# A nanobody against a DUF1858 domain-containing protein

The target is a DUF1858 domain-containing protein from Bacillota.

Target sequence: MSKVLKLNESILELVTRHPEAVDIMAGLGFHDITKPGMLQTAGRFMTLSKGMKLKRIELETVRLAFEQHGFGIIE

Starting nanobody, numbered sequentially rather than by an antibody scheme: QVQLVESGGGLVQAGGSLRLSCAASGRTSSILFMGWFRQAPGKERESVAAIRWNGDASHYADSVKGRFTISRDNSKNTVYLQMNSLKPEDTAVYYCAAVAFRDDGDSAADLYWGQGTQVTVSS

Here is the predicted structure of the unmutated complex.
């Protein structure tokens, strides 16, 4: 029923279950996932936890954005 | 910039095998992931397989799992797709793709595509 974000699941899995996550991630600075083919290549291996480290985005920032859209967070 | 050249496509009977190769050139040290896509006439391009460039992790579409194997040879900057037990529905143009960092972007990446190689599986 509720939308759940696992920080260690692949970005492809997250977006497949919840397509709206793409826009949320783009708004947080994860713009590359909108490029054609990126989800099906990099997104199979990348996770939000890895992306946060790479882009130096704080967990609280990610948490607030996703919670505003009805997600519960599992670390 | 990364440039990709596919080879190994052709005509094969159902049940047969083909091995595709994709040679990368240019800024190959920036490659993070590589993969294979395919596009049949009248259909959207679909992901077939992907591999992490510096590691053993790979992923496959359900329709090819158990029949196709992606692999790499970093010394030759080449990724391979071994296609076994081919079916007529595998007929498509197969494209190689690479995800690589842009030199001038902070953690920005681009996707680079080859021109494709035709695979035709006859009954």
């Amino acid at each position: 029923m509720s939308k759940v974000l696992k920080l260690n699941e692949s970005i492809l899995e997250l977006v497949t279950r919840h397509p709206e996550a793409v826009d949320i991630m783009a708004g947080l600075g994860f713009h590359d996932i909108t490029k054609p083919g990126m989800l099906q290549t990099a997104g199979r291996f990348m996770t939000l936890s890895k992306g946060m480290k790479l882009k130096r985005i704080e967990l609280e920032t990610v948490r607030l954005a996703f919670e505003q859209h009805g997600f519960g967070i599992i670390e | 910039q990364v440039q990709l050249v596919e080879s190994g496509g052709g005509l094969v009977q159902a049940g047969g095998s083909l091995r595709l190769s994709c040679a990368a050139s240019g800024r190959t040290s920036s490659i993070l992931f590589m993969g294979w896509f395919r596009q049949a006439p009248g259909k959207e391009r679909e992901s077939v397989a992907a591999i992490r460039w510096n590691g053993d992790a790979s992923h496959y579409a359900d329709s090819v799992k158990g029949r196709f194997t992606i692999s790499r040879d970093n010394s030759k900057n080449t990724v391979y797709l071994q296609m076994n037990s081919l079916k007529p529905e595998d007929t498509a143009v197969y494209y190689c793709a690479a995800v690589a960092f842009r030199d001038d972007g902070d953690s920005a990446a681009d996707l680079y595509w080859g021109q494709g190689t035709q695979v035709t599986v006859s009954s």

All structures and binding outcomes here are computed predictions, not measurements.

## CDR2 and CDR3 near target F45 and K55

The first design carries S58T, in CDR2, where the serine only grazes target F45. The variant is predicted to bind far less strongly than the starting nanobody, which remains the incumbent. No reliable complex emerges. Threonine's branched side chain may disturb the neighbouring A57 and H59, both of which lean on target F45.

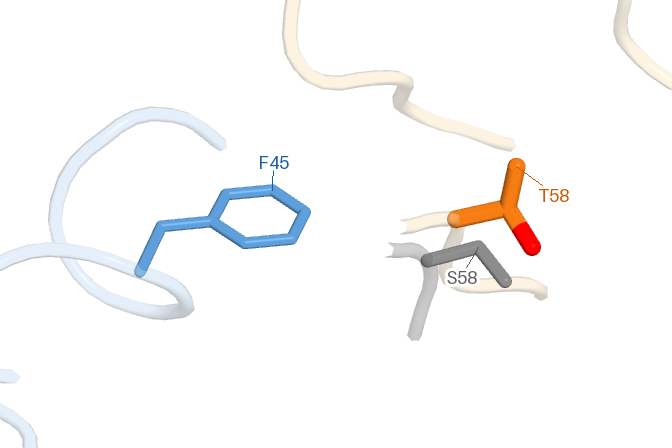
S58T beside target F45, with the old side chain in gray, the new one in orange and target residues in blue. Only one of the repeated predictions is pictured each time, with dashes for its possible hydrogen bonds; only those that persist from model to model count as bonds in the text.

A108N changes a CDR3 alanine that brushes target D32. This binder should bind more avidly than the incumbent, and replaces it. The asparagine forms a hydrogen bond to target K55, a likely source of the gain, since alanine offers a lysine no polar side-chain partner.

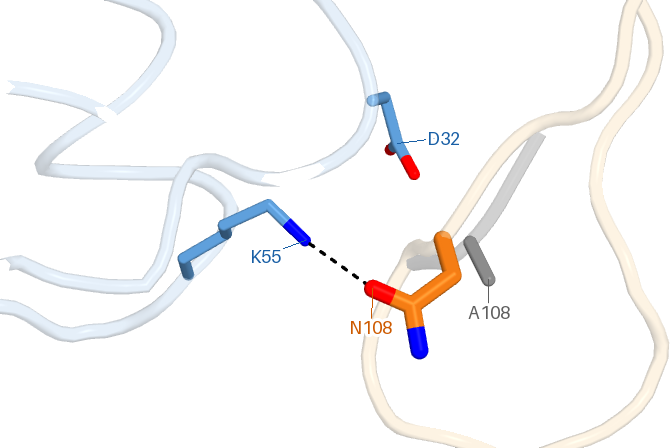
A108N with target D32 and K55.

Nearby in CDR3, D106S replaces an aspartate at the fringe of target K55. Introducing it sharply lowers the predicted affinity, and the model finds no convincing pose. So faint a contact hardly explains this, though the aspartate may shape the loop or attract the target's lysines from a distance.

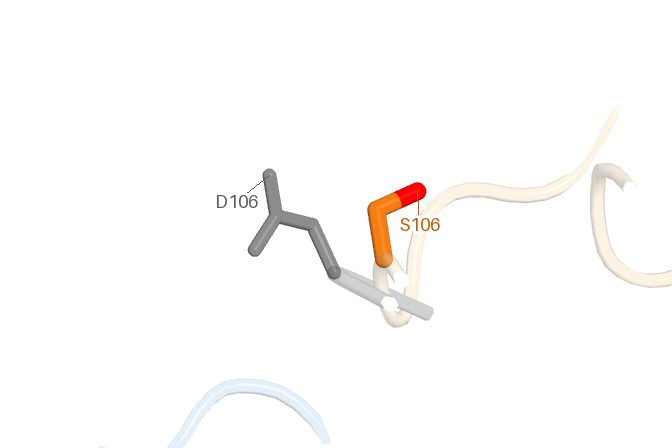
D106S, with no target residue near enough to be drawn.

S58T returns, now in the presence of N108, with the serine again just grazing target F45. With this mutation, the binder is expected to bind worse than the incumbent. A pose survives this time and T58 touches as lightly as serine did, but binder R52 loses its packing against target F45. That supports the idea that threonine unsettles the surrounding CDR2 residues.

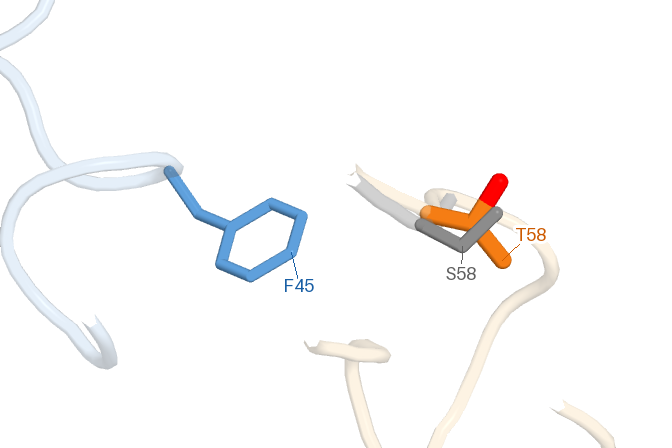
S58T in the N108 background, beside target F45.

## Contacts with target F45, L54 and K35

A50N+F101L+D106K alters a CDR2 alanine lying against target F45, a CDR3 phenylalanine resting on target L54, and the aspartate near target K55. The computed effect on binding is strongly negative, with no dependable pose. Each mutation is suspect: a polar amide meets an aromatic ring, a hydrophobic side chain shrinks, and a positive charge approaches a lysine. Their shares cannot be separated.

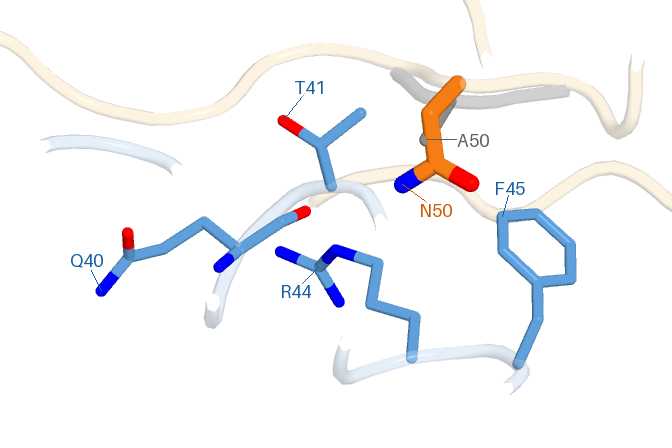
A50N from the variant laid onto the incumbent's pose, with target Q40, T41, R44 and F45.

D110W replaces the CDR3 aspartate that forms a salt bridge with target K35. The modelled association seems to deteriorate badly, and the nanobody cannot be placed with confidence. Tryptophan gives up the charge pair and puts a large ring where a small polar group sat, and either could be costly.

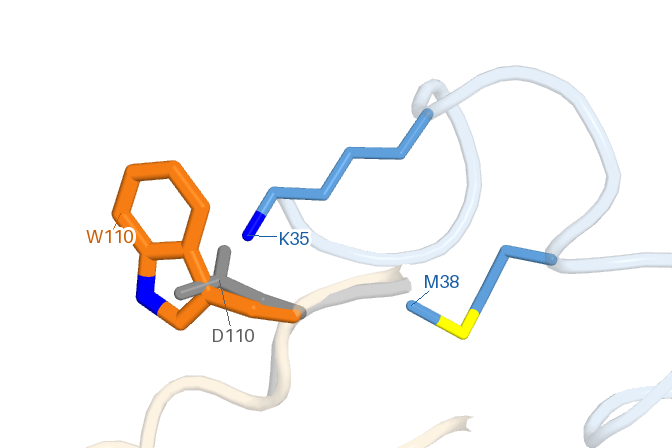
D110W laid onto the incumbent's pose, with target K35 and M38.

In CDR2, A57P+S58T changes an alanine packed against target F45 and the serine beside it. The variant is predicted to bind much less strongly than the incumbent, and yields no trustworthy complex. Proline could distort the backbone here, but S58T is already unfavourable alone, so the proline's own cost is unknown.

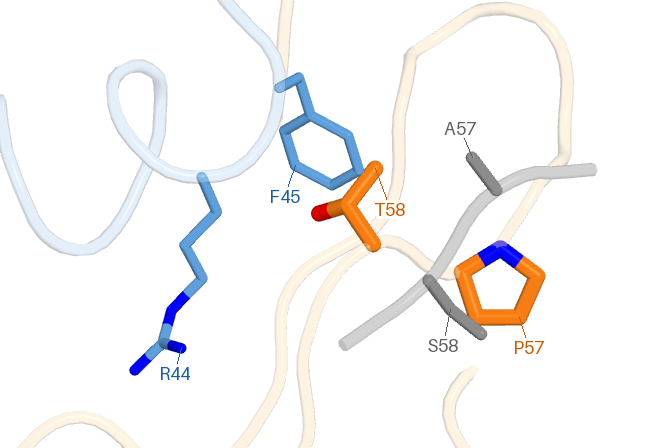
A57P+S58T laid onto the incumbent's pose, with target R44 and F45.

F33L+S107T involves two loops. In CDR1, F33 covers target A42, F45 and M46, while in CDR3, S107 rests on target L54 and makes a backbone hydrogen bond to target K55. This binder should bind less avidly than the incumbent. T107 keeps the serine's contacts, whereas L33 gives up target M46 and picks up T41.

Elsewhere, binder F37 gains target T41 and H59 gains a hydrogen bond to target R44, but H59 stops packing on target F45 and V99 leaves target T41 and A42. Leucine probably fills this hydrophobic patch less well than phenylalanine, although neither mutation is tested alone.

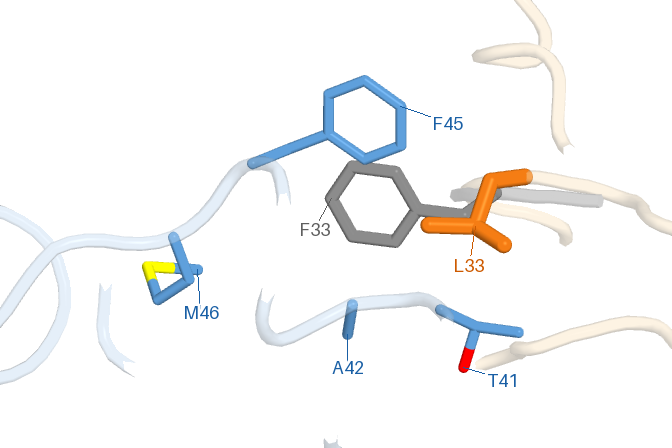
F33L with target T41, A42, F45 and M46.

## Around target G37 and T41

N108Y+L111K replaces two CDR3 residues, the asparagine bonded to target K55 and a leucine lying over target G37. Introducing the pair greatly lowers the predicted affinity, leaving no credible pose. Tyrosine may be too long to reproduce the asparagine's bond, and lysine brings a positive charge to a nonpolar contact near target K35. Either or both may be responsible.

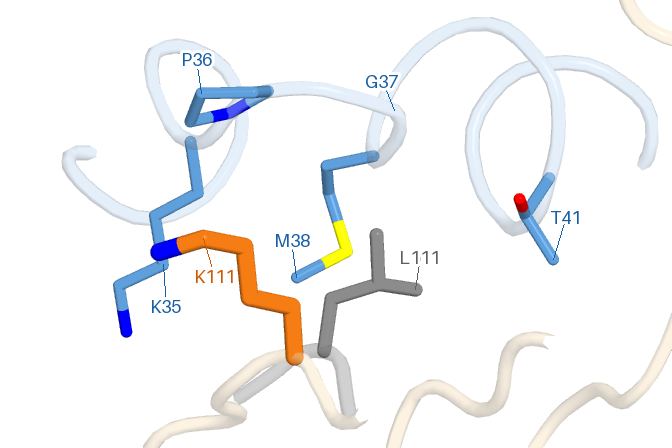
L111K laid onto the incumbent's pose, with target K35, P36, G37, M38 and T41.

G35N adds a side chain at the end of CDR1, where the binder's glycine scarcely reaches target T41. If it is made, the binder is expected to bind far worse. N35 and binder F37 now both pack against target T41, but F37 loses target G37 and binder S47 no longer packs against target Q40. The added bulk seems to shift the target's helix off its seat on the framework.

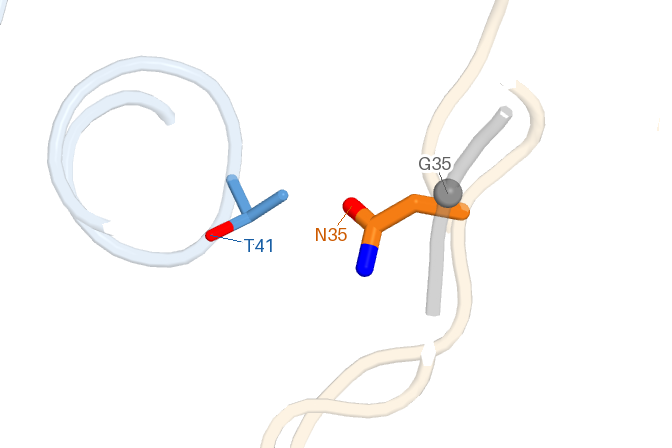
G35N beside target T41.

N108D+D110S+L111I changes the residues that hydrogen-bond to target K55, pair with target K35 and cover target G37, respectively. The computed effect on binding is about neutral, and the incumbent stays. D108 forms a salt bridge with target K55 but sits near the like-charged target D32, while S110 holds target K35 by a hydrogen bond. I111 reaches target M38 as well as G37, and framework W113 also meets target G37.

Gains and losses may be cancelling. In this combination the salt bridge at 110 is dispensable, which suggests that tryptophan's problem was bulk or the loss of any polar contact with target K35.

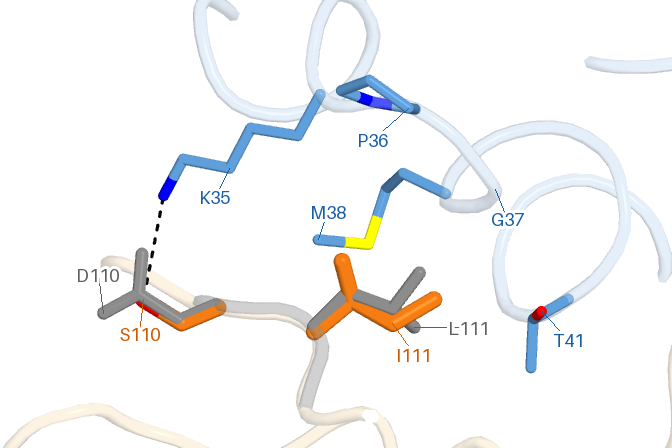
L111I and D110S with target K35, P36, G37, M38 and T41.

R52T+F101L+L111D touches three packing sites: CDR2's R52 lies on target F45, close to the like-charged target K50, while F101 meets target L54 and L111 meets target G37. The predicted association seems to deteriorate severely, with no well-supported pose. Any relief of charge repulsion is probably outweighed by shortening two packing side chains and charging a third, but no single mutation can be blamed.

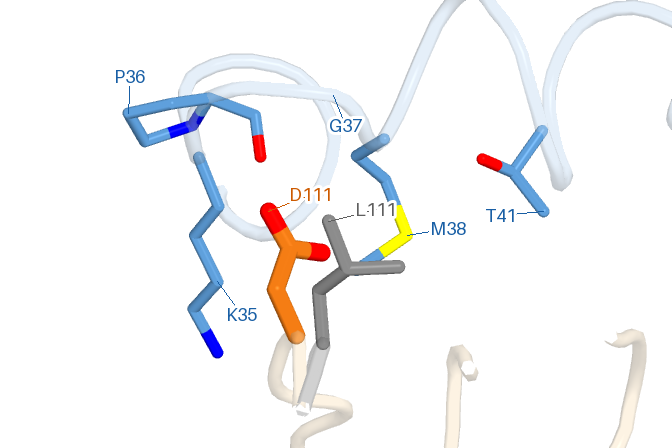
L111D laid onto the incumbent's pose, with target K35, P36, G37, M38 and T41.

## CDR3 and the end of CDR1

R102S+S107G replaces an arginine close to target K35 and the serine that contacts target L54 and K55. The variant is predicted to bind more strongly than the incumbent and takes its place. S102 makes no steady contact, and G107 gives up target L54 but keeps the backbone hydrogen bond to target K55. Removing a positive charge beside a lysine is a plausible explanation, though glycine may also let the loop settle more comfortably.

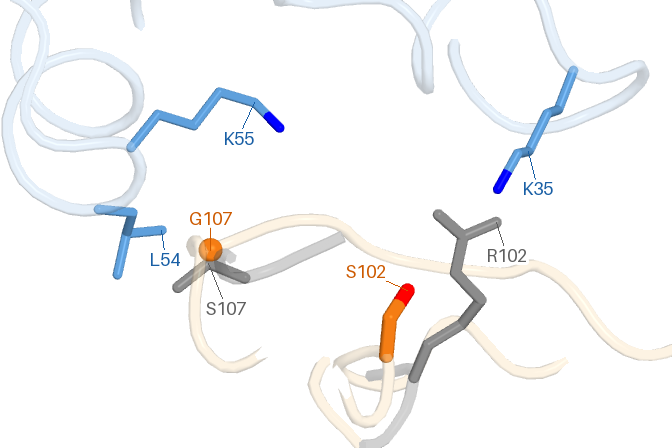
S107G and R102S with target K35, L54 and K55.

A109L enlarges a CDR3 residue whose backbone hydrogen-bonds to target D32 and K35. This binder should bind more avidly than the incumbent, and the mutation is carried forward. Both backbone bonds persist, and the leucine adds packing against target D32 and M38. It probably fills space that alanine left empty, with the methionine as a good hydrophobic partner.

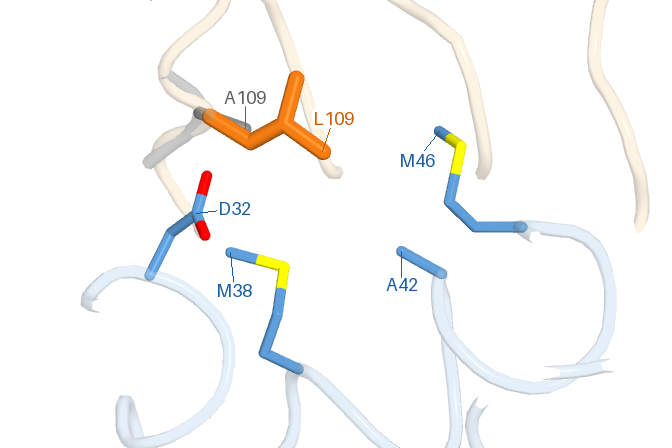
A109L with target D32, M38, A42 and M46.

G105N changes a CDR3 glycine whose backbone hydrogen-bonds to target R56. Introducing it leaves the predicted affinity about where it was, so it is not adopted. The bond disappears and N105 only skims the arginine, suggesting that this peripheral contact contributes little.

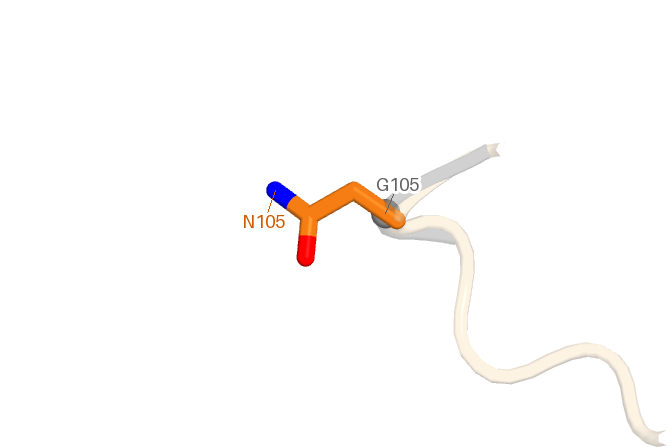
G105N, with no target residue within drawing range.

G35V revisits the binder glycine that lightly touches target T41. With this mutation, the binder is expected to bind far worse than the incumbent. V35 and binder F37 press on target T41, while F37 loses target G37, S47 loses its packing on target Q40, and F33 loses target M46. A polar and a nonpolar side chain give much the same disruption, so the likely problem is lack of room.

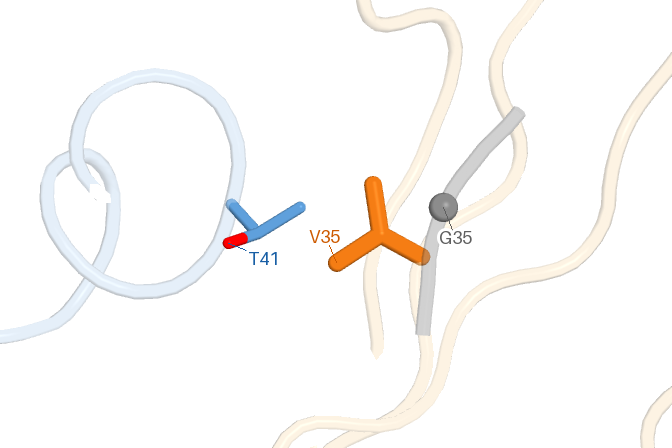
G35V beside target T41.

M34Y+G105D+L111I combines a CDR1 methionine that hardly meets target T41, the glycine bonded to target R56, and the leucine now covering target G37 and M38. The computed effect on binding is positive, and this design becomes the incumbent. Y34 is as marginal as the methionine, D105 has no lasting contact, and I111 covers the same two residues. Binder H59 gains a hydrogen bond to the backbone of target R44.

These contacts do not clearly explain the gain or assign it to one mutation. Extra negative charge may suit this lysine-rich surface.

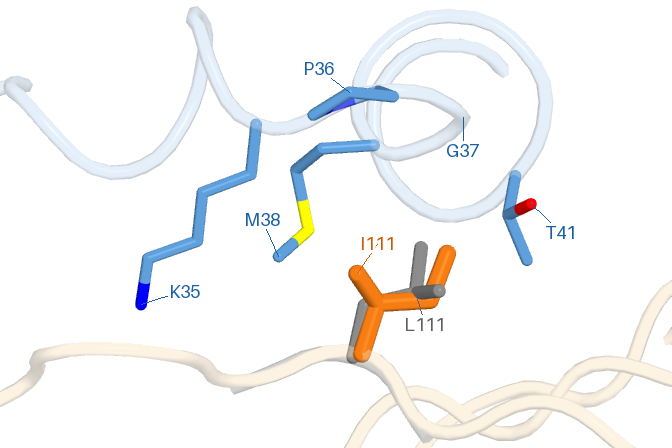
L111I with target K35, P36, G37, M38 and T41.

## What the target wants

The best design carries M34Y+R102S+G105D+S107G+A108N+A109L+L111I. It has a confidently modelled interface and is predicted to bind far better than the starting nanobody.

Final sequence: QVQLVESGGGLVQAGGSLRLSCAASGRTSSILFYGWFRQAPGKERESVAAIRWNGDASHYADSVKGRFTISRDNSKNTVYLQMNSLKPEDTAVYYCAAVAFSDDDDGNLDIYWGQGTQVTVSS

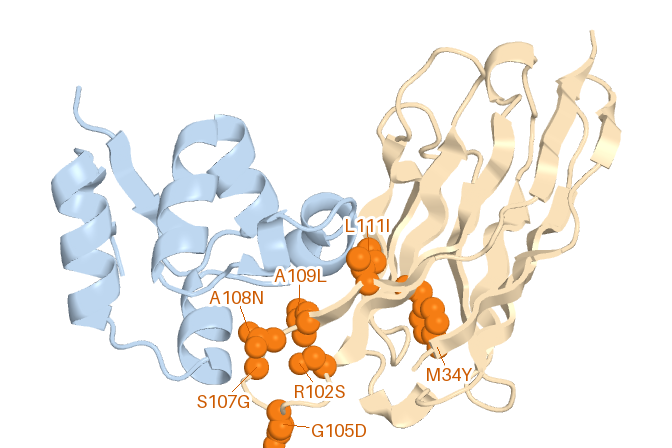
The whole final complex, with the target in pale blue, the binder in pale orange and side chains that differ from the start as orange spheres.

The predictions favor preserving the packing around target F45, supplied by binder F33, A50, R52, A57 and H59, with serine rather than threonine at 58. They favor glycine at binder position 35, which apparently leaves room for the target's helix to lie against framework F37 and S47.

In CDR3, they favor hydrophobic side chains: V99 against target M38, T41 and A42, L109 on target M38, and leucine or isoleucine at 111 over target G37. F101 on target L54 also looks worth keeping, though it is never changed alone. The target's lysines call for small polar or acidic partners, with N108 for K55, D110 for K35 and D106 retained nearby. Positions 107 and 109 contribute backbone hydrogen bonds.

The modelled target appears to disfavor a side chain at binder position 35, a bulky ring at 110 and loss of the aspartate at 106. Less certainly, because the evidence comes from combined mutations, a binder should avoid a smaller residue at 33, a charge at 111 and positive CDR3 side chains facing target K35 or K55.